# Binding a FeoA-like domain along the edge of a strand

The starting design was a minibinder of 94 residues: SLEIREVGGTLKFNIDLPDYRVKIEISPPEDGEEDEEFSKEERKEILRLVEKIANAKSKRELGRALADLIKYLMEKNLPFKIKAKPKSAEEEEQ

Its target was a ferrous iron transporter FeoA-like domain-containing protein from a candidate division Zixibacteria bacterium: MRKRSVQSTSGETTLSKAQPGITFEMIGLDGGERMSERISSMGLNNHARFQVIANSGHGPVGIRVGWTTLGIGRGMAAKIRVRKIEAD

Structure prediction before any mutation:
């Protein structure tokens, strides 16, 4: 059995490239204080865990956090650094 | 009940159902676009879909209405935040 080609040594990617059906952890973002406030108001912060539920490559990236579903625009998703959670 | 607000171009809906609290925030697209208001067609379709949520009579109907709204928003490339929390679960937030 051959696993999908994922950089297991780093595990870091951006939310805009995150694969659907996988649980990720937010580890940082590439933006200033304004961007950080916007992300936090949507319910995401460092160490937040979420499942990616849809990512077609165009349009918002759909994620689920608890009782909340978010559609995050691709520009913002490209600035959110995430890491795959392998223990799930 | 259904409460509707618009703040800075974002449409906000608060829906208080007997067994659920639903909060919906829908923003116009920001990427590669000027700050734009929703078109009249978008506003009407969003309202129609949100009213389906507000009129849901069961958990199953609520789930379908939420899915319909999410599908529309994804197809229209509109960022959103939708929280649908059972009122029984609010005890755990204390």
């Amino acid at each position: 059995m051959r696993k999908r080609s994922v950089q297991s040594t780093s595990g870091e990617t951006t939310l805009s490239k995150a694969q659907p059906g996988i649980t990720f952890e937010m580890i940082g973002l590439d933006g200033g204080e304004r961007m950080s406030e916007r992300i936090s108001s949507m319910g995401l912060n460092n160490h937040a865990r979420f499942q990616v539920i849809a990512n077609s490559g165009h349009g918002p990236v759909g994620i689920r956090v608890g009782w909340t579903t978010l559609g995050i625009g691709r520009g913002m998703a490209a600035k959110i650094r995430v890491r795959k959670i392998e223990a799930d | 009940s259904l409460e509707i607000r618009e703040v800075g171009g974002t449409l906000k809906f608060n829906i208080d159902l007997p067994d659920y609290r639903v909060k919906i925030e829908i923003s116009p697209p920001e990427d590669g676009e000027e700050d734009e208001e929703f078109s009249k067609e978008e506003r009407k379709e969003i309202l129609r879909l949100v009213e389906k949520i507000a009129n849901a009579k069961s958990k199953r109907e609520l789930g379908r209405a939420l899915a319909d709204l999410i599908k529309y928003l994804m197809e229209k490339n509109l960022p959103f935040k939708i929280k649908a929390k059972p009122k029984s679960a609010e005890e755990e937030e204390q």

Every structure and outcome here was a computed prediction, with no experiment behind it.

The binder laid its fourth strand alongside a target strand, so that its F80, I82 and A84 formed backbone hydrogen bonds with target G71, T69 and W67, respectively. At one end, binder K83, K85, P86 and A89 gathered around target W67. Toward the other, binder M74 and N77 rested against target P60 and G59, while binder E30 formed a salt bridge with target R38.

All substitutions were in the binder, and each mutant was built from and compared with the incumbent, the best design up to that point.

## The paired strand and its surroundings

With E30Q/I82T, predicted affinity for the target decreased. Removing the charge from binder loop residue E30 cost the salt bridge to target R38. Binder T82 kept the backbone bond to target T69, but its smaller, more polar side chain may have supported the strand less well. Either substitution could have been responsible.

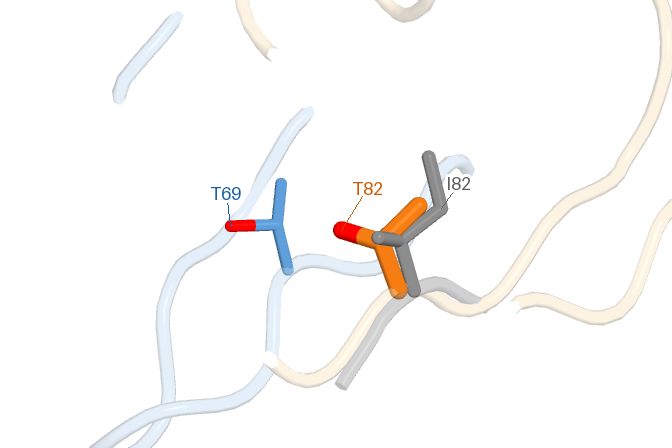
Binder I82T beside target T69, with the old side chain gray, the new one orange and the target blue. Throughout, dashed lines are the polar contacts of just the one model drawn; only those that persist from model to model count as bonds in the text.

Think of K52A as a neutral substitution for predicted binding. This position lay in the binder's first helix, and neither lysine nor alanine made lasting contact with the target. Alanine generally suits a helix, so there was probably little to disturb. The starting design remained the incumbent.

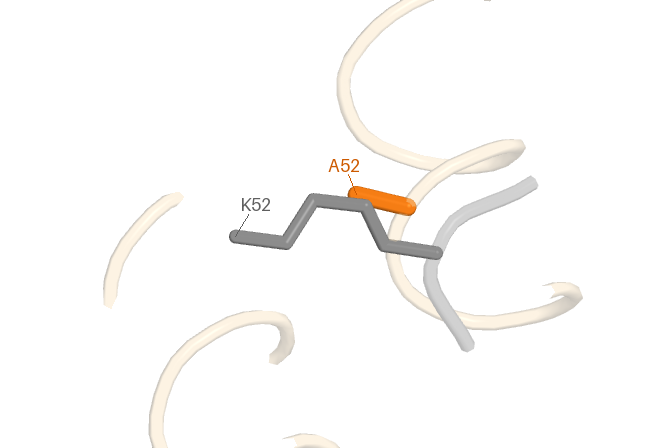
Binder K52A, with no target residue near enough to draw.

Next came N77M/A84Y, and modelled binding dropped sharply. Binder M77 reached target H58 as well as G59, and Y84 preserved the backbone bond to target W67. Elsewhere, though, I70 in the binder's second helix lost contact with target T69. A bulky tyrosine might have shifted that helix relative to the strand, although the effects of the two substitutions were not separated.

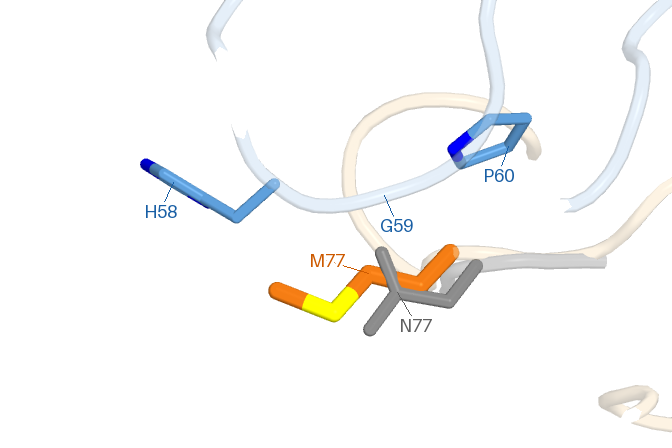
Binder N77M with target H58, G59 and P60.

In the case of L17N/P79N, affinity was expected to fall. Position 17, in the binder's second strand, did not engage the target in either form. Binder loop residue 79 went from grazing target P60 and G71 to grazing G71 and G73. Such faint contacts explained little; losing a hydrophobic leucine and a rigid proline may instead have loosened the binder's own fold.

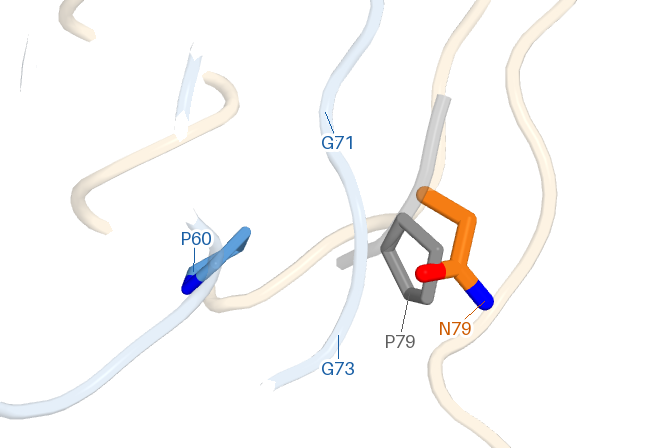
Binder P79N with target P60, G71 and G73.

K81E amounted to a neutral change in computed binding. On the paired strand, the lysine had donated a hydrogen bond to the backbone of target S41 while lying against target T68 and L70. Glutamate gave up that bond, kept both neighbours and added target M42. Tolerance of a charge reversal suggested that the positive tip was dispensable.

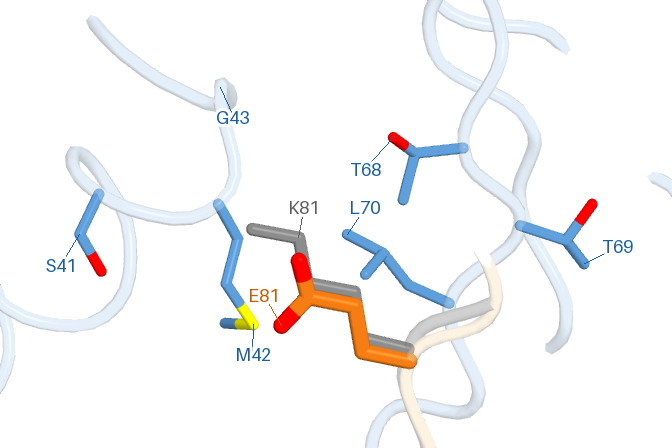
Binder K81E among target S41, M42, T68 and L70.

When D31L/I82E was tried, binding dropped in the model. Binder loop position 31 had no stable target partner before or after. Binder E82 retained the backbone pairing with target T69 and even added a hydrogen bond to it. Perhaps putting a charge in place of a hydrophobic strand residue cost more than that bond repaid, though the leucine could also have contributed.

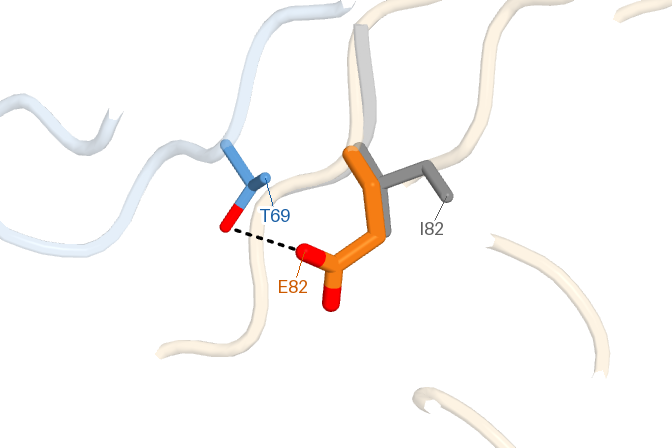
Binder I82E next to target T69.

With D31G/I82F, predicted affinity fell steeply. The binder could no longer be placed reliably on the target, so the fate of the bond between its residue 82 and target T69 was unknown. Phenylalanine may have been too bulky, or glycine may have made the loop too mobile. Mutants carrying threonine, glutamate or phenylalanine at 82 had all lost ground, hinting at a preference for isoleucine, but each included another substitution.

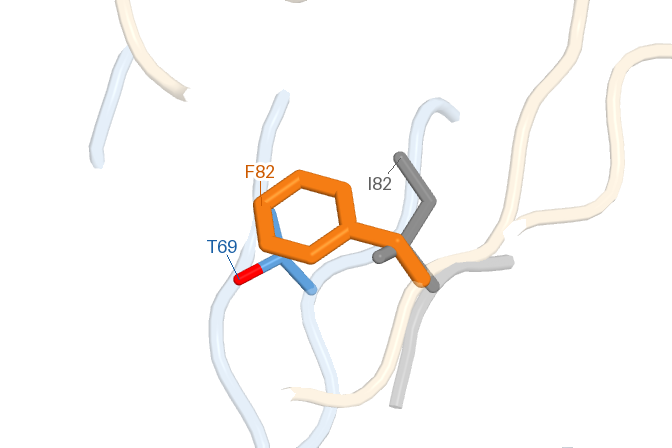
Binder I82F next to target T69.

Think of R43Q as making no real difference to modelled binding. Neither side chain at this site in the binder's first helix engaged the target. Glutamine is polar and comfortable in helices, and the arginine's charge was apparently not needed.

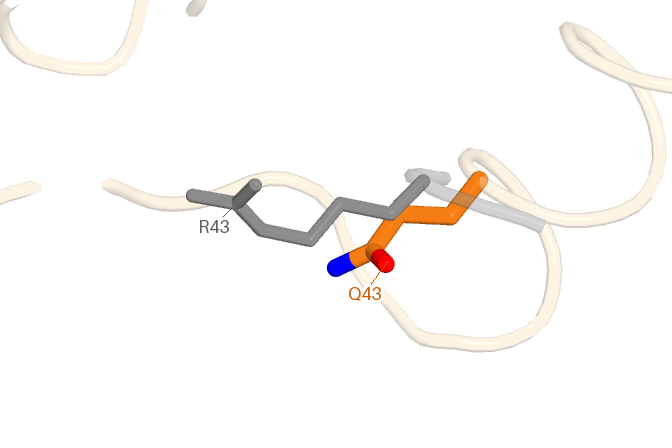
Binder R43Q, with no target residue within drawing distance.

## Around target W67 and P60

K85S/P86L was tried, and computed binding dropped a long way. Binder K85 had lain against target W67, whereas the short serine only brushed it. Binder L86 still touched that tryptophan, as proline had. A lysine's methylene chain and a proline's ring can both cover an aromatic surface, and proline also restrains the backbone, so the pair plausibly sacrificed coverage, rigidity or both.

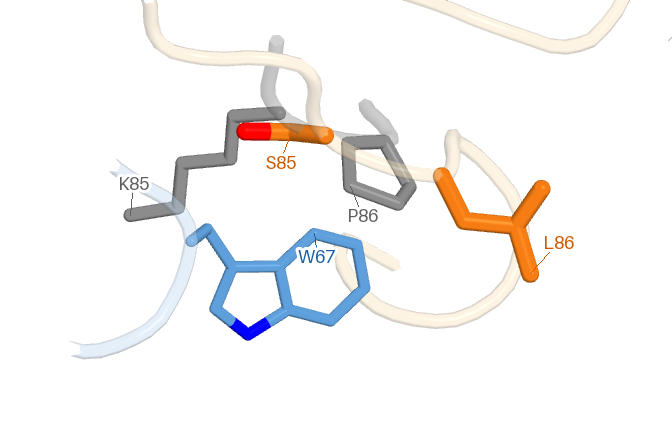
Binder K85S/P86L around target W67.

For M74W/P79S, the prediction was lower affinity. W74, in the binder's second helix, kept contact with target P60 and extended to target A54. Binder S79 replaced the proline's glancing contacts with a hydrogen bond to the backbone of target G73. These additions did not account for the outcome; accommodating a large ring or freeing the loop may have carried a greater cost.

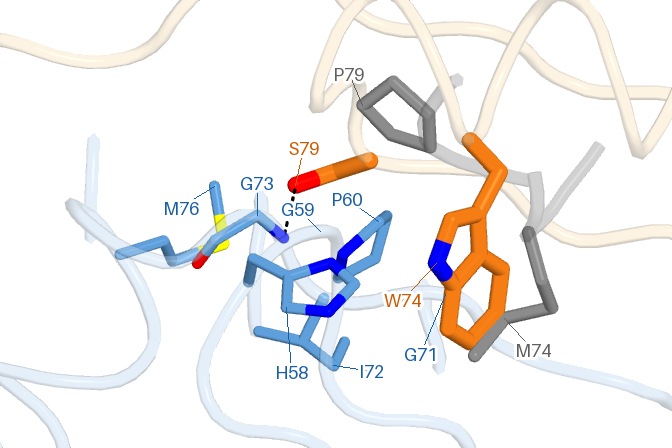
Binder M74W/P79S near target G59, P60, G71 and G73.

A84M counted as a downgrade to predicted binding. The backbone bond from this strand position to target W67 survived, so the contacts offered no explanation. Side chains alternate sides along a strand, which would put binder residue 84 on the same face as F80 and I82. Methionine may have been too long for the space there.

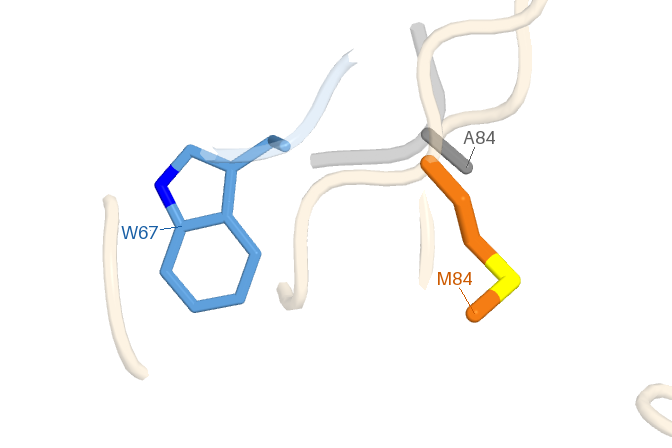
Binder A84M beside target W67.

Then came E92A, and modelled binding rose. This mutant became the incumbent, and A92 was carried forward. Neither glutamate nor alanine held a contact with the target, leaving the gain without a direct explanation. The site lay in the binder's third helix, about a turn from A89, which touched target W67. Alanine favors helices and may have steadied that segment.

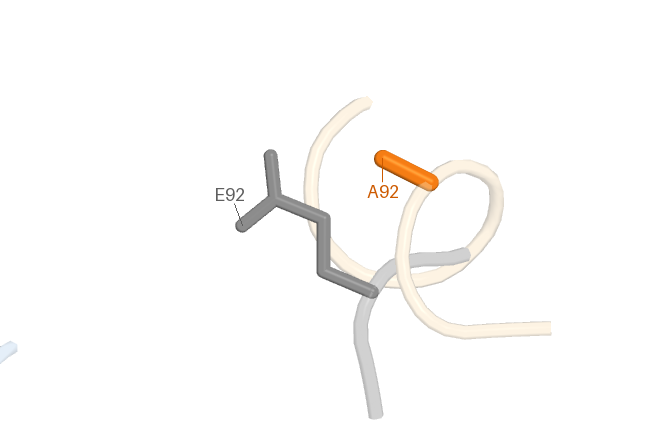
Binder E92A, with the old binder laid onto the new pose and no target residue close enough to draw.

With A84M on the new incumbent, expected affinity decreased again. As before, methionine maintained the backbone bond to target W67. Seeing the same outcome with either glutamate or alanine at binder position 92 strengthened the inference that the longer side chain itself fitted poorly.

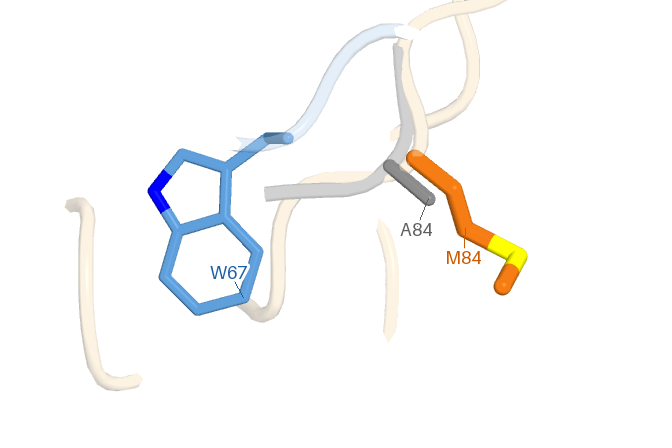
Binder A84M and the neighbouring target W67.

Think of A84G as a major downgrade to predicted binding. Glycine still paired with the backbone of target W67, but binder A89 lost its contact with that residue. Removing the methyl group probably made the strand more flexible and left the following helix less well supported. With both glycine and methionine faring worse, alanine looked like a close fit for the site.

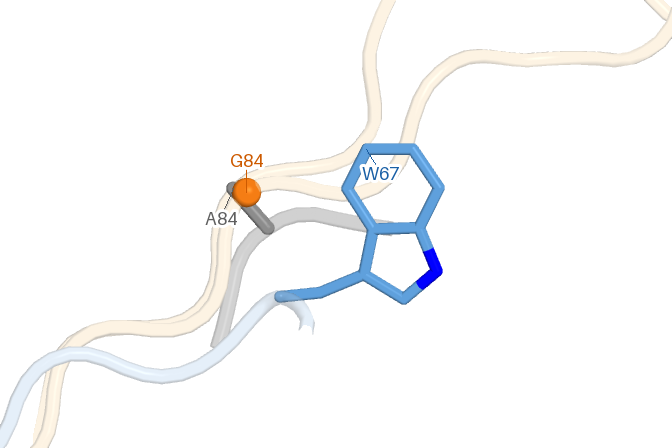
Binder A84G beside target W67.

## The binder's loops and the surface around target L70

When E34P/N77H was tried, binding rose according to the model. Both substitutions joined E92A in the incumbent. Binder H77 lay against target G59 and P60, as N77 had in the previous incumbent, and binder loop position 34 remained without a target partner. The visible change was at binder E30, which left target R38 to rest against target G73 and hydrogen-bond to the backbone of G75.

Proline may have stiffened the loop in a shape that favored this arrangement, while histidine's flat ring may have covered the target's glycine and proline better. Neither was tested alone, so the credit belonged to the pair.

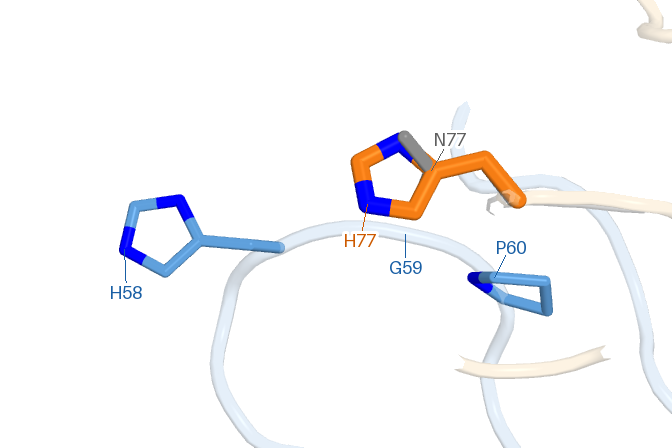
Binder N77H with target H58, G59 and P60.

In the case of K23R, predicted affinity stayed about where it was. This swap in the binder's third strand conserved the positive charge, and neither residue settled against the target. The substitution was not kept.

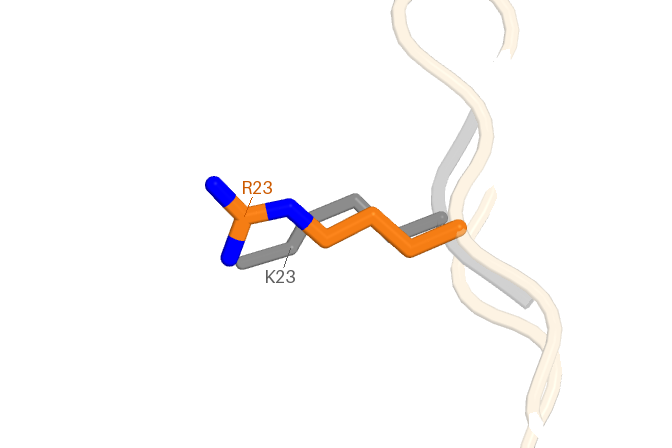
Binder K23R, with no target residue close enough to show.

F80L/K81R amounted to a large downgrade in computed binding. Binder L80 retained the phenylalanine's contacts with target T69, L70 and G71, including the backbone bond. Binder R81 kept target M42 and L70, lost T68 and gained a hydrogen bond to the backbone of S41. Meanwhile, binder E30 abandoned target G73 and G75 and returned to R38.

Leucine may have filled the space less completely than the aromatic ring. The earlier tolerance of K81E pointed toward that reading, but a bulky arginine could have caused trouble of its own.

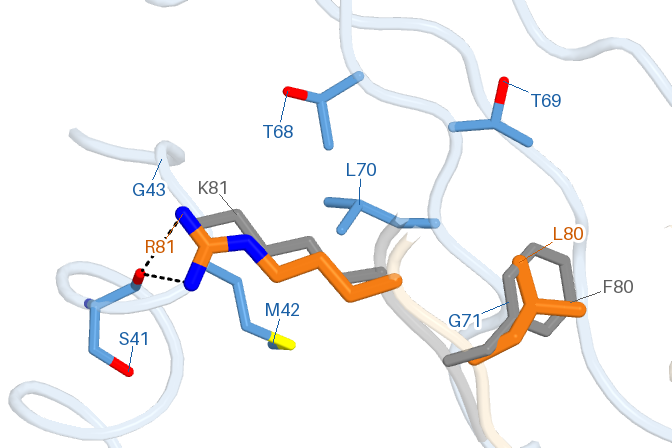
Binder F80L/K81R among target S41, M42, T68, T69, L70 and G71.

S27D/K81A was tried, and modelled binding held roughly steady. Binder loop residue 27, previously unengaged, formed a salt bridge with target R38. Binder A81 kept only target M42, losing T68 and L70, and binder E30 lost its hydrogen bond to target G75. Gains and losses may have cancelled, or each may have mattered little. The incumbent stood.

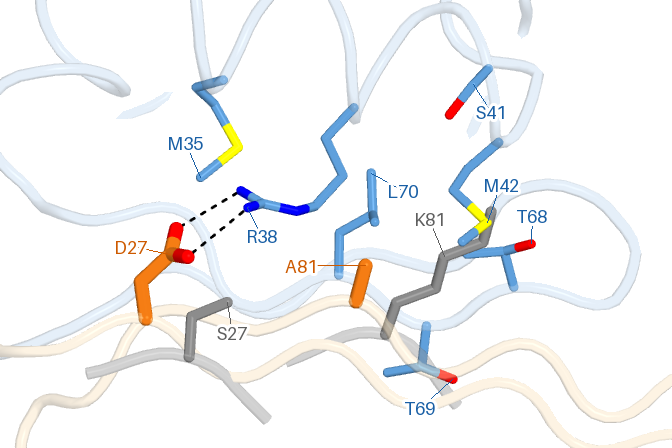
Binder S27D/K81A with target R38, M42, T68 and L70.

## The interface as a whole

The best design overall carried E34P/N77H/E92A: SLEIREVGGTLKFNIDLPDYRVKIEISPPEDGEPDEEFSKEERKEILRLVEKIANAKSKRELGRALADLIKYLMEKHLPFKIKAKPKSAEEAEQ

Its predicted binding was far better than that of the starting design, and its interface was modelled with confidence. The paired strand kept its original sequence, while binder E30 lay against target G73 and G75 and hydrogen-bonded to the backbone of target G75 and M76. Backbone amides at the start of a helix are natural partners for a carboxylate, which may have made this a good site for the glutamate.

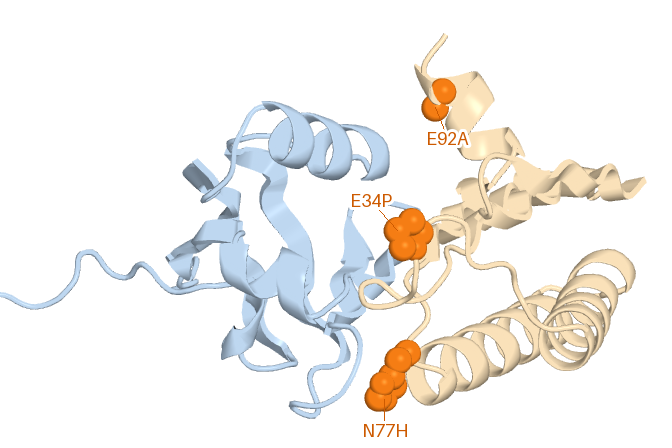
The whole final complex, with the target pale blue, the binder pale orange and side chains that differ from the start as orange spheres.

So what did this target want? The predictions favored a binder strand paired with target G71, T69 and W67, carrying an aromatic F80, a branched hydrophobic I82 and a small A84. The evidence was cleanest at 84, where single substitutions were tested. Binder position 81 was more forgiving, tolerating glutamate alone and alanine alongside S27D.

Around that strand, the favored design covered target W67 with the long chains of K83 and K85, the ring of P86 and the small A89. It set hydrophobic I70 and M74 against target T69 and P60, H77 over target G59 and P60, and acidic E30 at target G75 and M76. Its P34 and A92 may have helped indirectly, by shaping the binder.

The predictions argued against enlarging or removing the side chain at binder position 84 and, more tentatively, against replacing F80 or I82, shortening K85, or giving up P79 or P86. Extra contacts alone were a poor guide, since several mutants gained them while predicted binding fell. The modelled gains came from leaving the paired strand intact and adjusting the loops and helix around it.